The target was the HicB-like antitoxin of toxin-antitoxin system domain-containing protein, from bacteria.

Target sequence: MSVAYYIVLNHEDPGFETFVNGKAIAHALEDLDALCEQEGLPKLESFLGQSLEELAELLDEEIDIPEDEDPGPQWFEPTEGLALVDALIAALQKQPGVLNAAEFPTTEDVLEDLTEYKSVLTAAEKIGAKWHLSLDL

Starting nanobody, numbered sequentially along the chain: QVQLQESGGGLVQAGGSLRLSCTTSGFTSSILTLSWFRQAPGEEREFVGRIYVPRNAARYADSVKGRFTISRDNAKNTFYLQMNSLKTEDTAVYYCAAFSITRLAEYWGQGTQVTVSS

Predicted structure:
């Protein structure tokens, strides 16, 4: 199973599809981080908000994390995410060769994932939801 | 190639302090966790502490809580283990280990010896 960055909302049943592929973005992460640094943008992983228990479970750790040592999920405003997504789309459209991969992900694959993010975050903003990125391994 | 290098080990008297460094290279991508482990002769490797890097949050083994602190200097690609109020039981080889999201793999340093004398 390949790595993916997907969206979690603080609403269990938001009334719209929240699925995003997130694989192209995850595979392009090194190139996207470099682009973020070049453009003075926050990195995508700054929006990762899984709790420590969730991250430990993802890594198949057998360590019990006490509740008082786990800050729990971190939630962000959709507008913060939309600002980054729009900036990345614009930057990739201006510099399509910035991605180093020969086959996958292409710039188009990454733009497709970012467009899905934009759709979900736009809808989340309209209902007043908060969000975070979640890593799936 | 992804590499980790520990430094800062040495001999220290009980009650003293020591700061270990773990310098990371090849991690321009996201590190998910950076962990410290230790191993005394004839013992199993023991978890010391872990920082979940995207959350900037750390947890520690009960035996070191309140005495050890993990911190990070992003500009130097270096993580630290600050060890205070050291005890003879803290004598061990200390290892850092990092899990890379983009490599889907855990990488280990070669270890640094810490010896706490009474």
């Amino acid at each position: 199973m390949s790595v993916a960055y997907y969206i979690v909302l603080n609403h269990e049943d938001p009334g719209f599809e929240t699925f995003v592929n997130g694989k192209a973005i995850a595979h392009a992460l090194e190139d996207l981080d470099a682009l973020c640094e070049q453009e003075g943008l926050p990195k995508l992983e700054s929006f990762l908000g899984q709790s420590l228990e969730e991250l430990a479970e993802l890594l198949d750790e057998e360590i019990d994390i006490p509740e008082d040592e786990d800050p729990g999920p971190q939630w962000f405003e959709p507008t913060e995410g939309l600002a980054l997504v729009d900036a990345l789309i614009a930057a990739l459209q201006k510099q399509p060769g910035v991605l180093n991969a020969a086959e996958f992900p292409t710039t188009e694959d990454v733009l497709e994932d970012l467009t899905e993010y934009k759709s979900v975050l736009t809808a989340a903003e309209k209902i007043g939801a908060k969000w975070h990125l979640s890593l799936d391994l | 190639q992804v590499q980790l290098q520990e430094s800062g080990g040495g001999l220290v008297q009980a009650g003293g302090s020591l700061r270990l460094s773990c310098t990371t290279s090849g991690f321009t991508s996201s590190i998910l966790t950076l962990s410290w482990f230790r191993q005394a002769p004839g013992e199993e490797r023991e978890f010391v502490g872990r920082i979940y890097v995207p959350r900037n949050a750390a947890r520690y083994a009960d035996s070191v809580k309140g005495r050890f602190t993990i911190s990070r200097d992003n500009a130097k690609n270096t993580f630290y283990l600050q060890m205070n109020s050291l005890k003879t039981e803290d004598t061990a080889v200390y290892y850092c280990a990092a899990f890379s999201i983009t490599r889907l793999a855990e990488y280990w340093g070669q270890g640094t010896q810490v010896t706490v004398s009474s």

All structures and binding effects described here were computed by a model, and none was measured.

## Step 1: Leu32Ile + Tyr52Trp

In the starting nanobody, CDR1 Leu32 lay against target Leu59 and Leu135, while CDR2 Tyr52 touched target Leu52 and Leu55 and hydrogen-bonded to Glu61. The double mutant was predicted to bind more weakly and was dropped. Ile32 lost Leu59, and Trp52 reached target Ile63 but gave up the hydrogen bond. Either loss could have been responsible.

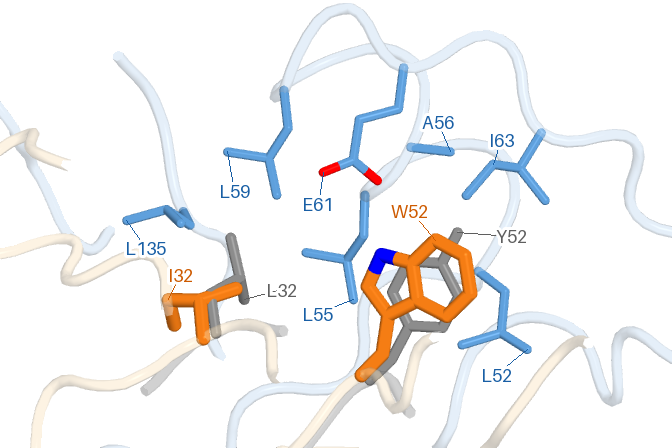
Leu32Ile + Tyr52Trp near target Leu52, Leu55, Leu59, Glu61 and Leu135, with old side chains gray, new ones orange and target residues blue. In every panel, a dashed line is a polar contact in that particular model; the text follows the consensus of the predictions, so the two can differ.

## Step 2: Ser30Asp + Arg55Tyr

CDR1 Ser30 grazed target Leu29 and Asp33. CDR2 Arg55 rested on target Leu48, Gly49 and Leu52 and hydrogen-bonded to the backbone of Gly49, Gln50 and Gly72. The pair gave a large predicted loss. Tyr55 packed broadly but kept only the Gln50 bond, probably because one hydroxyl cannot replace arginine's several donors. Asp30, near target Glu45, may have added repulsion, and binder Thr102 lost its hydrogen bond to target Glu30.

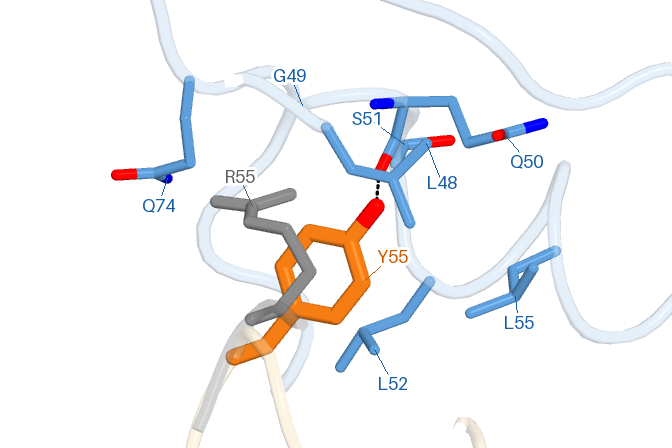
Arg55Tyr beside target Leu48, Gly49, Gln50, Leu52 and Gln74.

## Step 3: Thr33Val + Ala57Ser

CDR1 Thr33 lightly touched target Leu59, and CDR2 Ala57 sat on target Leu52. The predicted effect was negative. Val33 packed against Leu59 and Ser57 retained Leu52, but framework Phe47 lost target Ile63. That loss, or a hydroxyl placed against leucine, may have been costly.

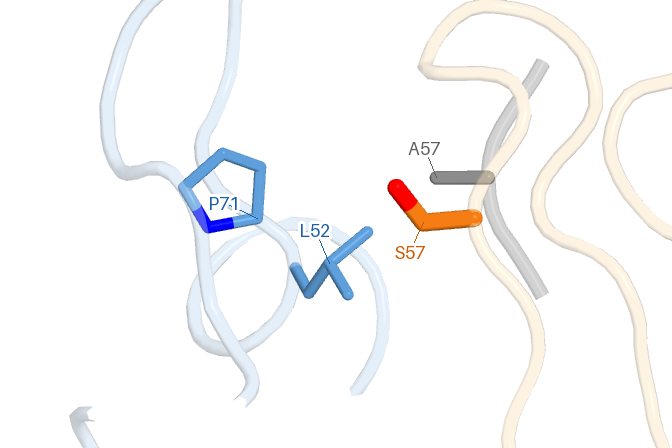
Ala57Ser beside target Leu52 and Pro71.

## Step 4: Ser30Gly + Ala57Ile

These mutations replaced Ser30, at the margin by target Leu29 and Asp33, and Ala57, on target Leu52. Predicted binding was essentially unchanged, and neither was kept. Gly30 stayed peripheral, Ile57 added target Pro71, and binder Thr28 hydrogen-bonded to target Glu30, with no evident net benefit.

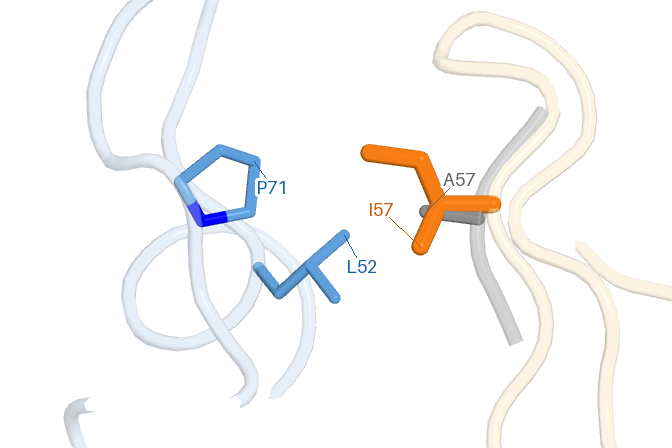
Ala57Ile beside target Leu52 and Pro71.

## Step 5: Ser29Gly

CDR1 Ser29 made only glancing contact with target Glu30 and Asp33. By the model, the mutant was about as likely to bind. Gly29 still brushed Asp33, and the serine side chain had apparently contributed little in this background.

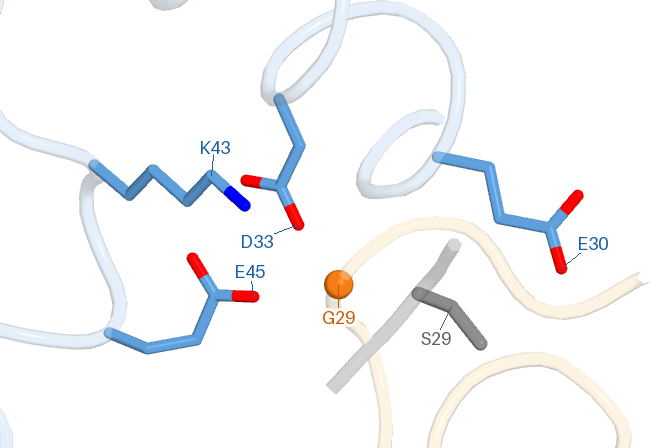
Ser29Gly near target Glu30, Asp33, Lys43 and Glu45.

## Step 6: Ala57Leu

Ala57, on target Leu52, was next mutated alone. The predicted effect was neutral. Leu57 extended to target Pro71, while binder Arg55 lost contact with Leu52. The position seemed to accept larger aliphatic groups without rewarding them.

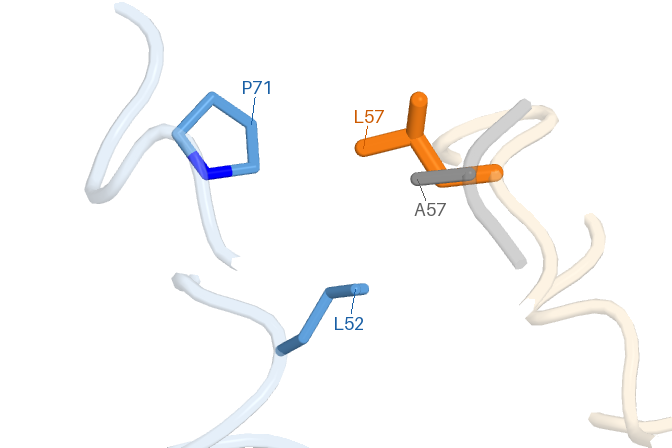
Ala57Leu beside target Leu52 and Pro71.

## Step 7: Leu32Phe + Arg50His

Leu32 contacted target Leu59 and Leu135, and CDR2 Arg50 formed a salt bridge with target Glu61. This variant was less likely to bind, by the model, so the starting design remained the current lead. Phe32 added target Leu55, but His50 scarcely reached Glu61. Losing the salt bridge with a shorter, mostly uncharged side chain was a plausible cause, although the mutations were not separated.

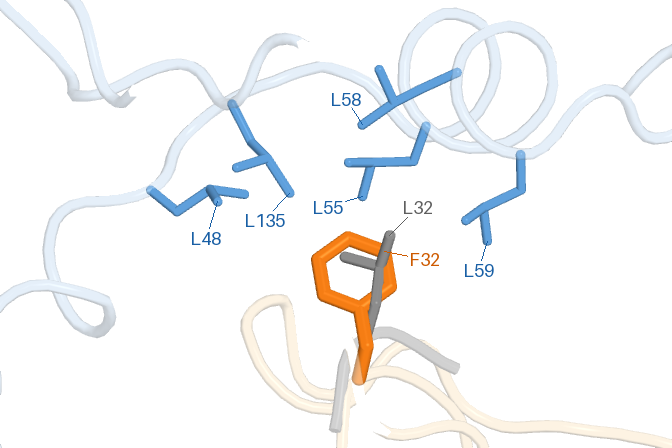
Leu32Phe among target Leu55, Leu59 and Leu135.

## Step 8: Ile101Val

CDR3 Ile101 rested on target Leu135. Shortening it by a methyl group brought a predicted gain, and the mutant became the current lead. Val101 touched the same leucine, so the contacts did not explain the difference; the smaller side chain may have fitted more easily.

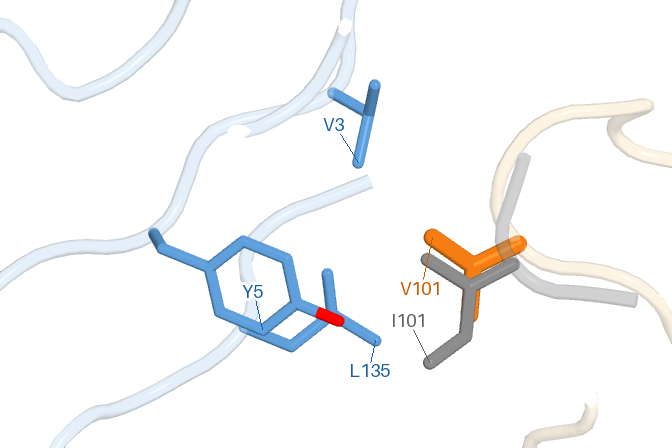
Ile101Val near target Val3, Tyr5 and Leu135.

## Step 9: Arg59Ile + Leu104Ile

In the current lead, CDR2 Arg59 formed a salt bridge with target Glu61 and lay along Ile63 and Ile65, while CDR3 Leu104 touched target Met1. The variant was predicted to bind more tightly, and both mutations were carried forward. Ile59 kept only Ile65, and Ile104 contacted target Val3 instead of Met1. An aliphatic residue may have suited the target's isoleucine patch, with binder Arg50 still available to pair with Glu61, but the gain could equally have come from Ile104.

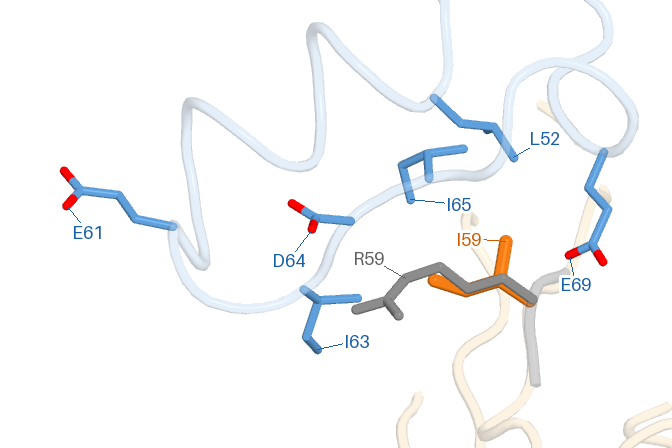
Arg59Ile near target Glu61, Ile63 and Ile65.

## Step 10: Thr102Ser

CDR3 Thr102 touched target Leu29 and Glu30 and hydrogen-bonded to the latter. Neither gain nor loss was predicted, and threonine was retained. Ser102 lost Leu29 but preserved the bond, suggesting that the methyl group was dispensable.

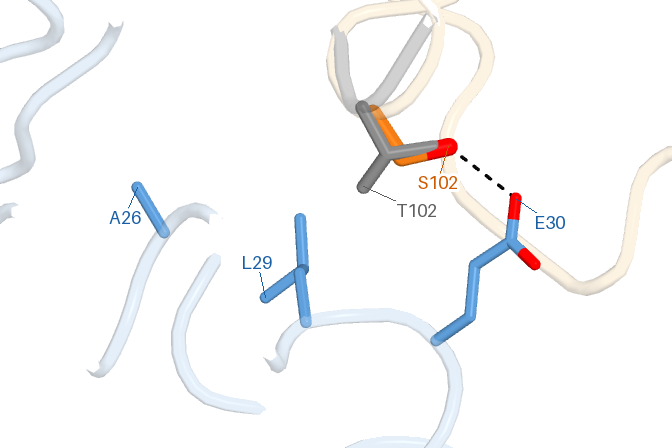
Thr102Ser beside target Ala26, Leu29 and Glu30.

## Step 11: Ser30Asn + Thr102Ser

Ser30 skimmed target Leu29, which Thr102 contacted along with target Glu30. Mutating both left predicted binding about level with the current lead. Asn30 settled against Leu29 as Ser102 released it, and the Glu30 hydrogen bond again survived, which may explain the tolerance.

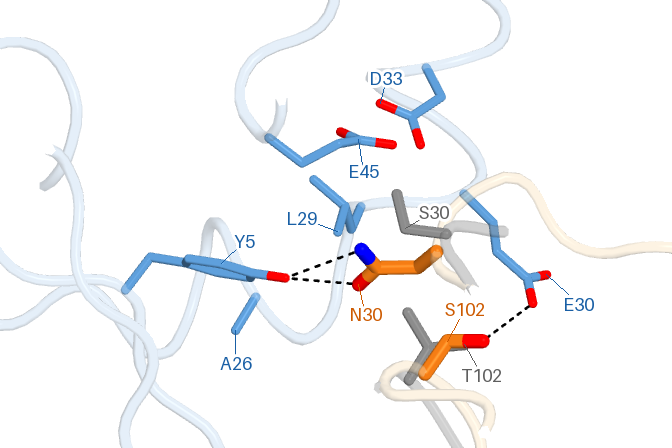
Ser30Asn + Thr102Ser near target Leu29, Glu30 and Asp33.

## Step 12: Ser100Gln + Val101Ile

CDR3 Ser100 had no stable target partner, and Val101 lay against target Tyr5 and Leu135. The combined predicted effect was negligible, and the pair was not adopted. Gln100 hydrogen-bonded to target Glu30, while the restored Ile101 kept only Leu135. The new bond might have offset the reversal of step 8.

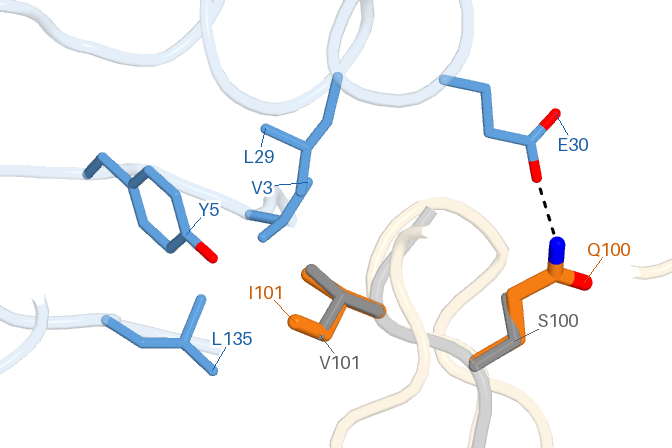
Ser100Gln + Val101Ile near target Tyr5, Glu30 and Leu135.

## Step 13: Ser30Asn

Ser30, in faint contact with target Leu29, was now replaced alone. The model found binding about equally likely, and serine stayed. Asn30 packed against Leu29 and hydrogen-bonded to target Asp33 and Glu45. At the interface rim, such bonds may merely have replaced bonds to water.

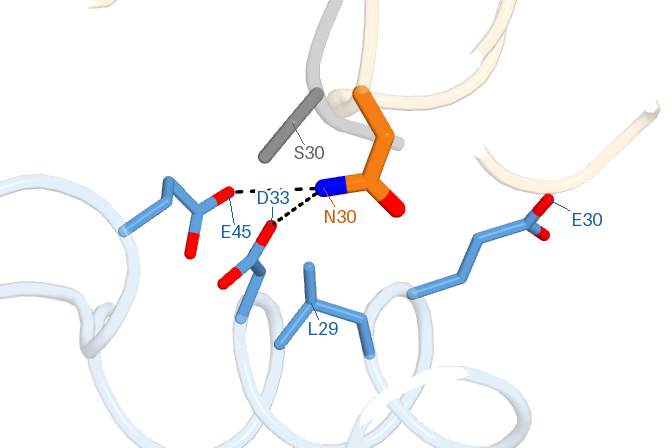
Ser30Asn near target Leu29, Asp33 and Glu45.

## Step 14: Phe27Gly + Ser100Gln

Neither CDR1 Phe27 nor Ser100 consistently touched the target. The predicted effect was positive, making this variant the current lead. Gly27 and Gln100 each only grazed target Glu30, so their contacts offered no clear explanation. A shift in loop shape was possible, since binder Ser29 hydrogen-bonded to target Asp33 in this design, but neither mutation could be credited alone.

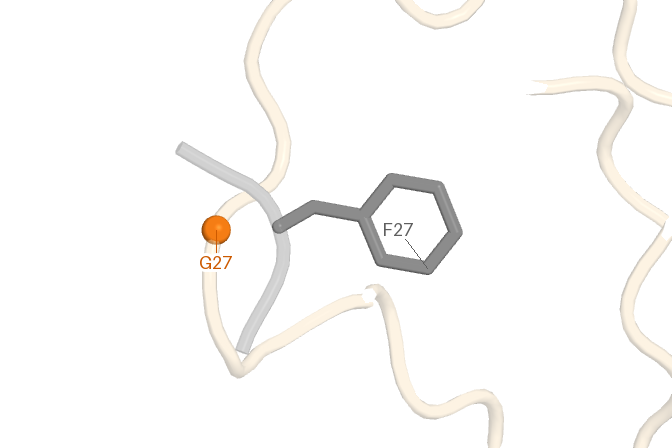
Phe27Gly, with no target residue near enough to be drawn.

## Step 15: Ser29Trp + Phe99Met

Ser29 now lay against target Glu30 and Asp33, bonding to the latter, and CDR3 Phe99 contacted target Leu59 and Leu137. The mutant was predicted to bind far more weakly. Trp29 kept only Glu30, Met99 made no lasting contact, and binder Thr102 lost its Glu30 hydrogen bond. Removing the aromatic ring from the leucines probably mattered, although the bulky tryptophan may also have disturbed its neighbors.

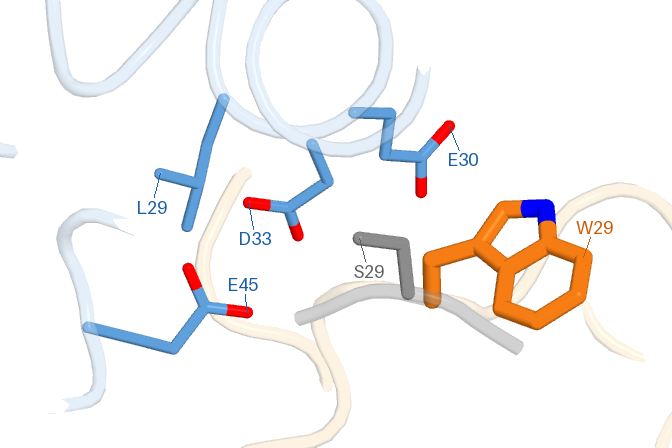
Ser29Trp near target Leu29, Glu30 and Asp33.

## Step 16: Ser29Asp + Ser30Ala

Ser29 engaged target Glu30 and Asp33, while Ser30 loosely bordered the same patch. Predicted binding hardly moved, and both serines were kept. Asp29 formed a salt bridge with target Lys43 but approached the like charges of Asp33 and Glu37, effects that may have cancelled. Ala30 rested on Glu30.

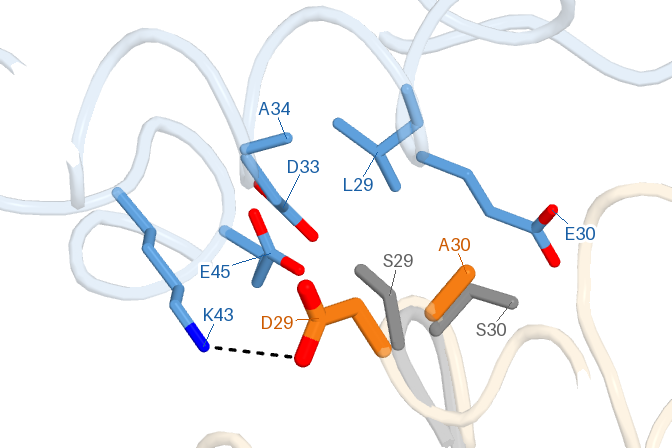
Ser29Asp + Ser30Ala near target Glu30, Asp33 and Lys43.

## Step 17: Ser29Ile

This mutation removed the serine that hydrogen-bonded to target Asp33. The variant was predicted to bind about as tightly as the current lead and was set aside. Ile29 only brushed target Glu30, and binder Val101 lost target Leu135. Binder Ser30 may have compensated by packing against target Leu29 and Glu30 and making a backbone hydrogen bond with Glu30.

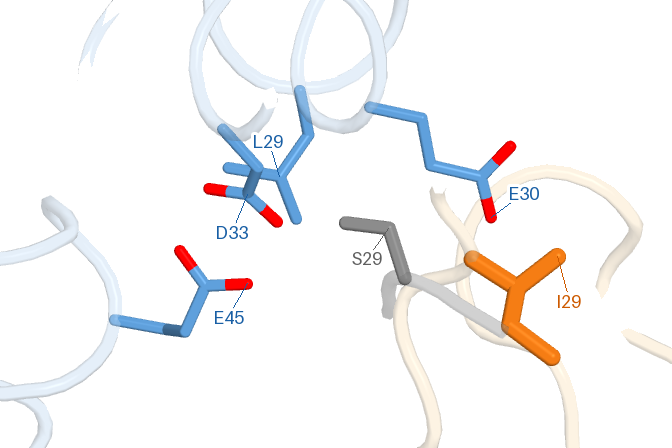
Ser29Ile near target Leu29, Glu30 and Asp33.

## Step 18: Pro54Ser + Arg55Asn

CDR2 Pro54 sat on target Leu48, and Arg55 held the target backbone at Gly49, Gln50 and Gly72. By the model, the mutant was much less likely to bind. Ser54 retained Leu48, but Asn55 lost all those hydrogen bonds and barely reached the target. As in step 2, losing the arginine was the likely cause, though removing proline could also have loosened the loop.

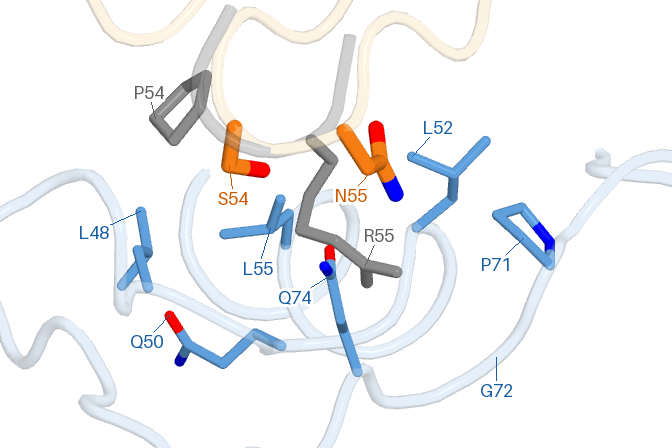
Pro54Ser + Arg55Asn near target Leu48, Gln50, Leu52 and Gly72.

## Final design and target preferences

The best design came from step 14 and carried Phe27Gly + Arg59Ile + Ser100Gln + Ile101Val + Leu104Ile. It was predicted to bind far more tightly than the starting nanobody, and its interface was modelled with confidence.

Final sequence: QVQLQESGGGLVQAGGSLRLSCTTSGGTSSILTLSWFRQAPGEEREFVGRIYVPRNAAIYADSVKGRFTISRDNAKNTFYLQMNSLKTEDTAVYYCAAFQVTRIAEYWGQGTQVTVSS

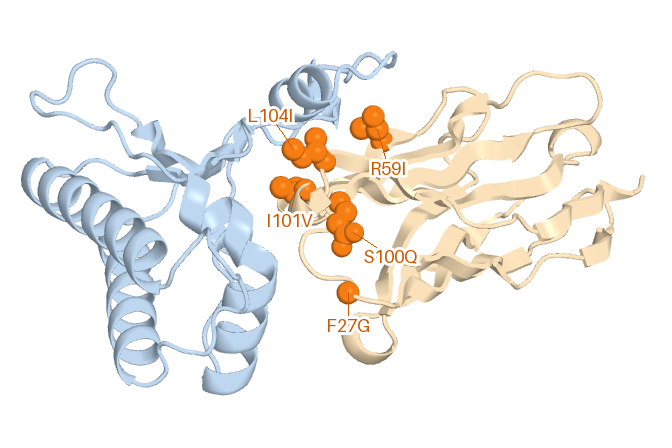
The final complex, with the target pale blue, the binder pale orange and side chains that differ from the start as orange spheres.

The predictions favored a binder that covered the target's hydrophobic surface and anchored itself through CDR2. The anchors were Arg55, reaching the backbone of target Gly49, Gln50 and Gly72, and Arg50 and Tyr52, both engaging target Glu61. Hydrophobic cover came from Leu32 and Phe99 around target Leu59, Phe47 and Ile59 on the target's Ile63 and Ile65 patch, and a compact Val101 on target Tyr5 and Leu135. Only Ile101Val gave a predicted gain alone; the other retained mutations were supported as pairs. Either threonine or serine at binder position 102 served target Glu30, while binder positions 29, 30 and 57 accepted several substitutions without benefit.

The predictions disfavored variants that gave up the backbone hydrogen bonds, the Glu61 interactions of Arg50 or Tyr52, or the Phe99 ring, although each of these losses came with a second mutation. They favored preserving those interactions over adding bulk or extra hydrogen bonds at the rim.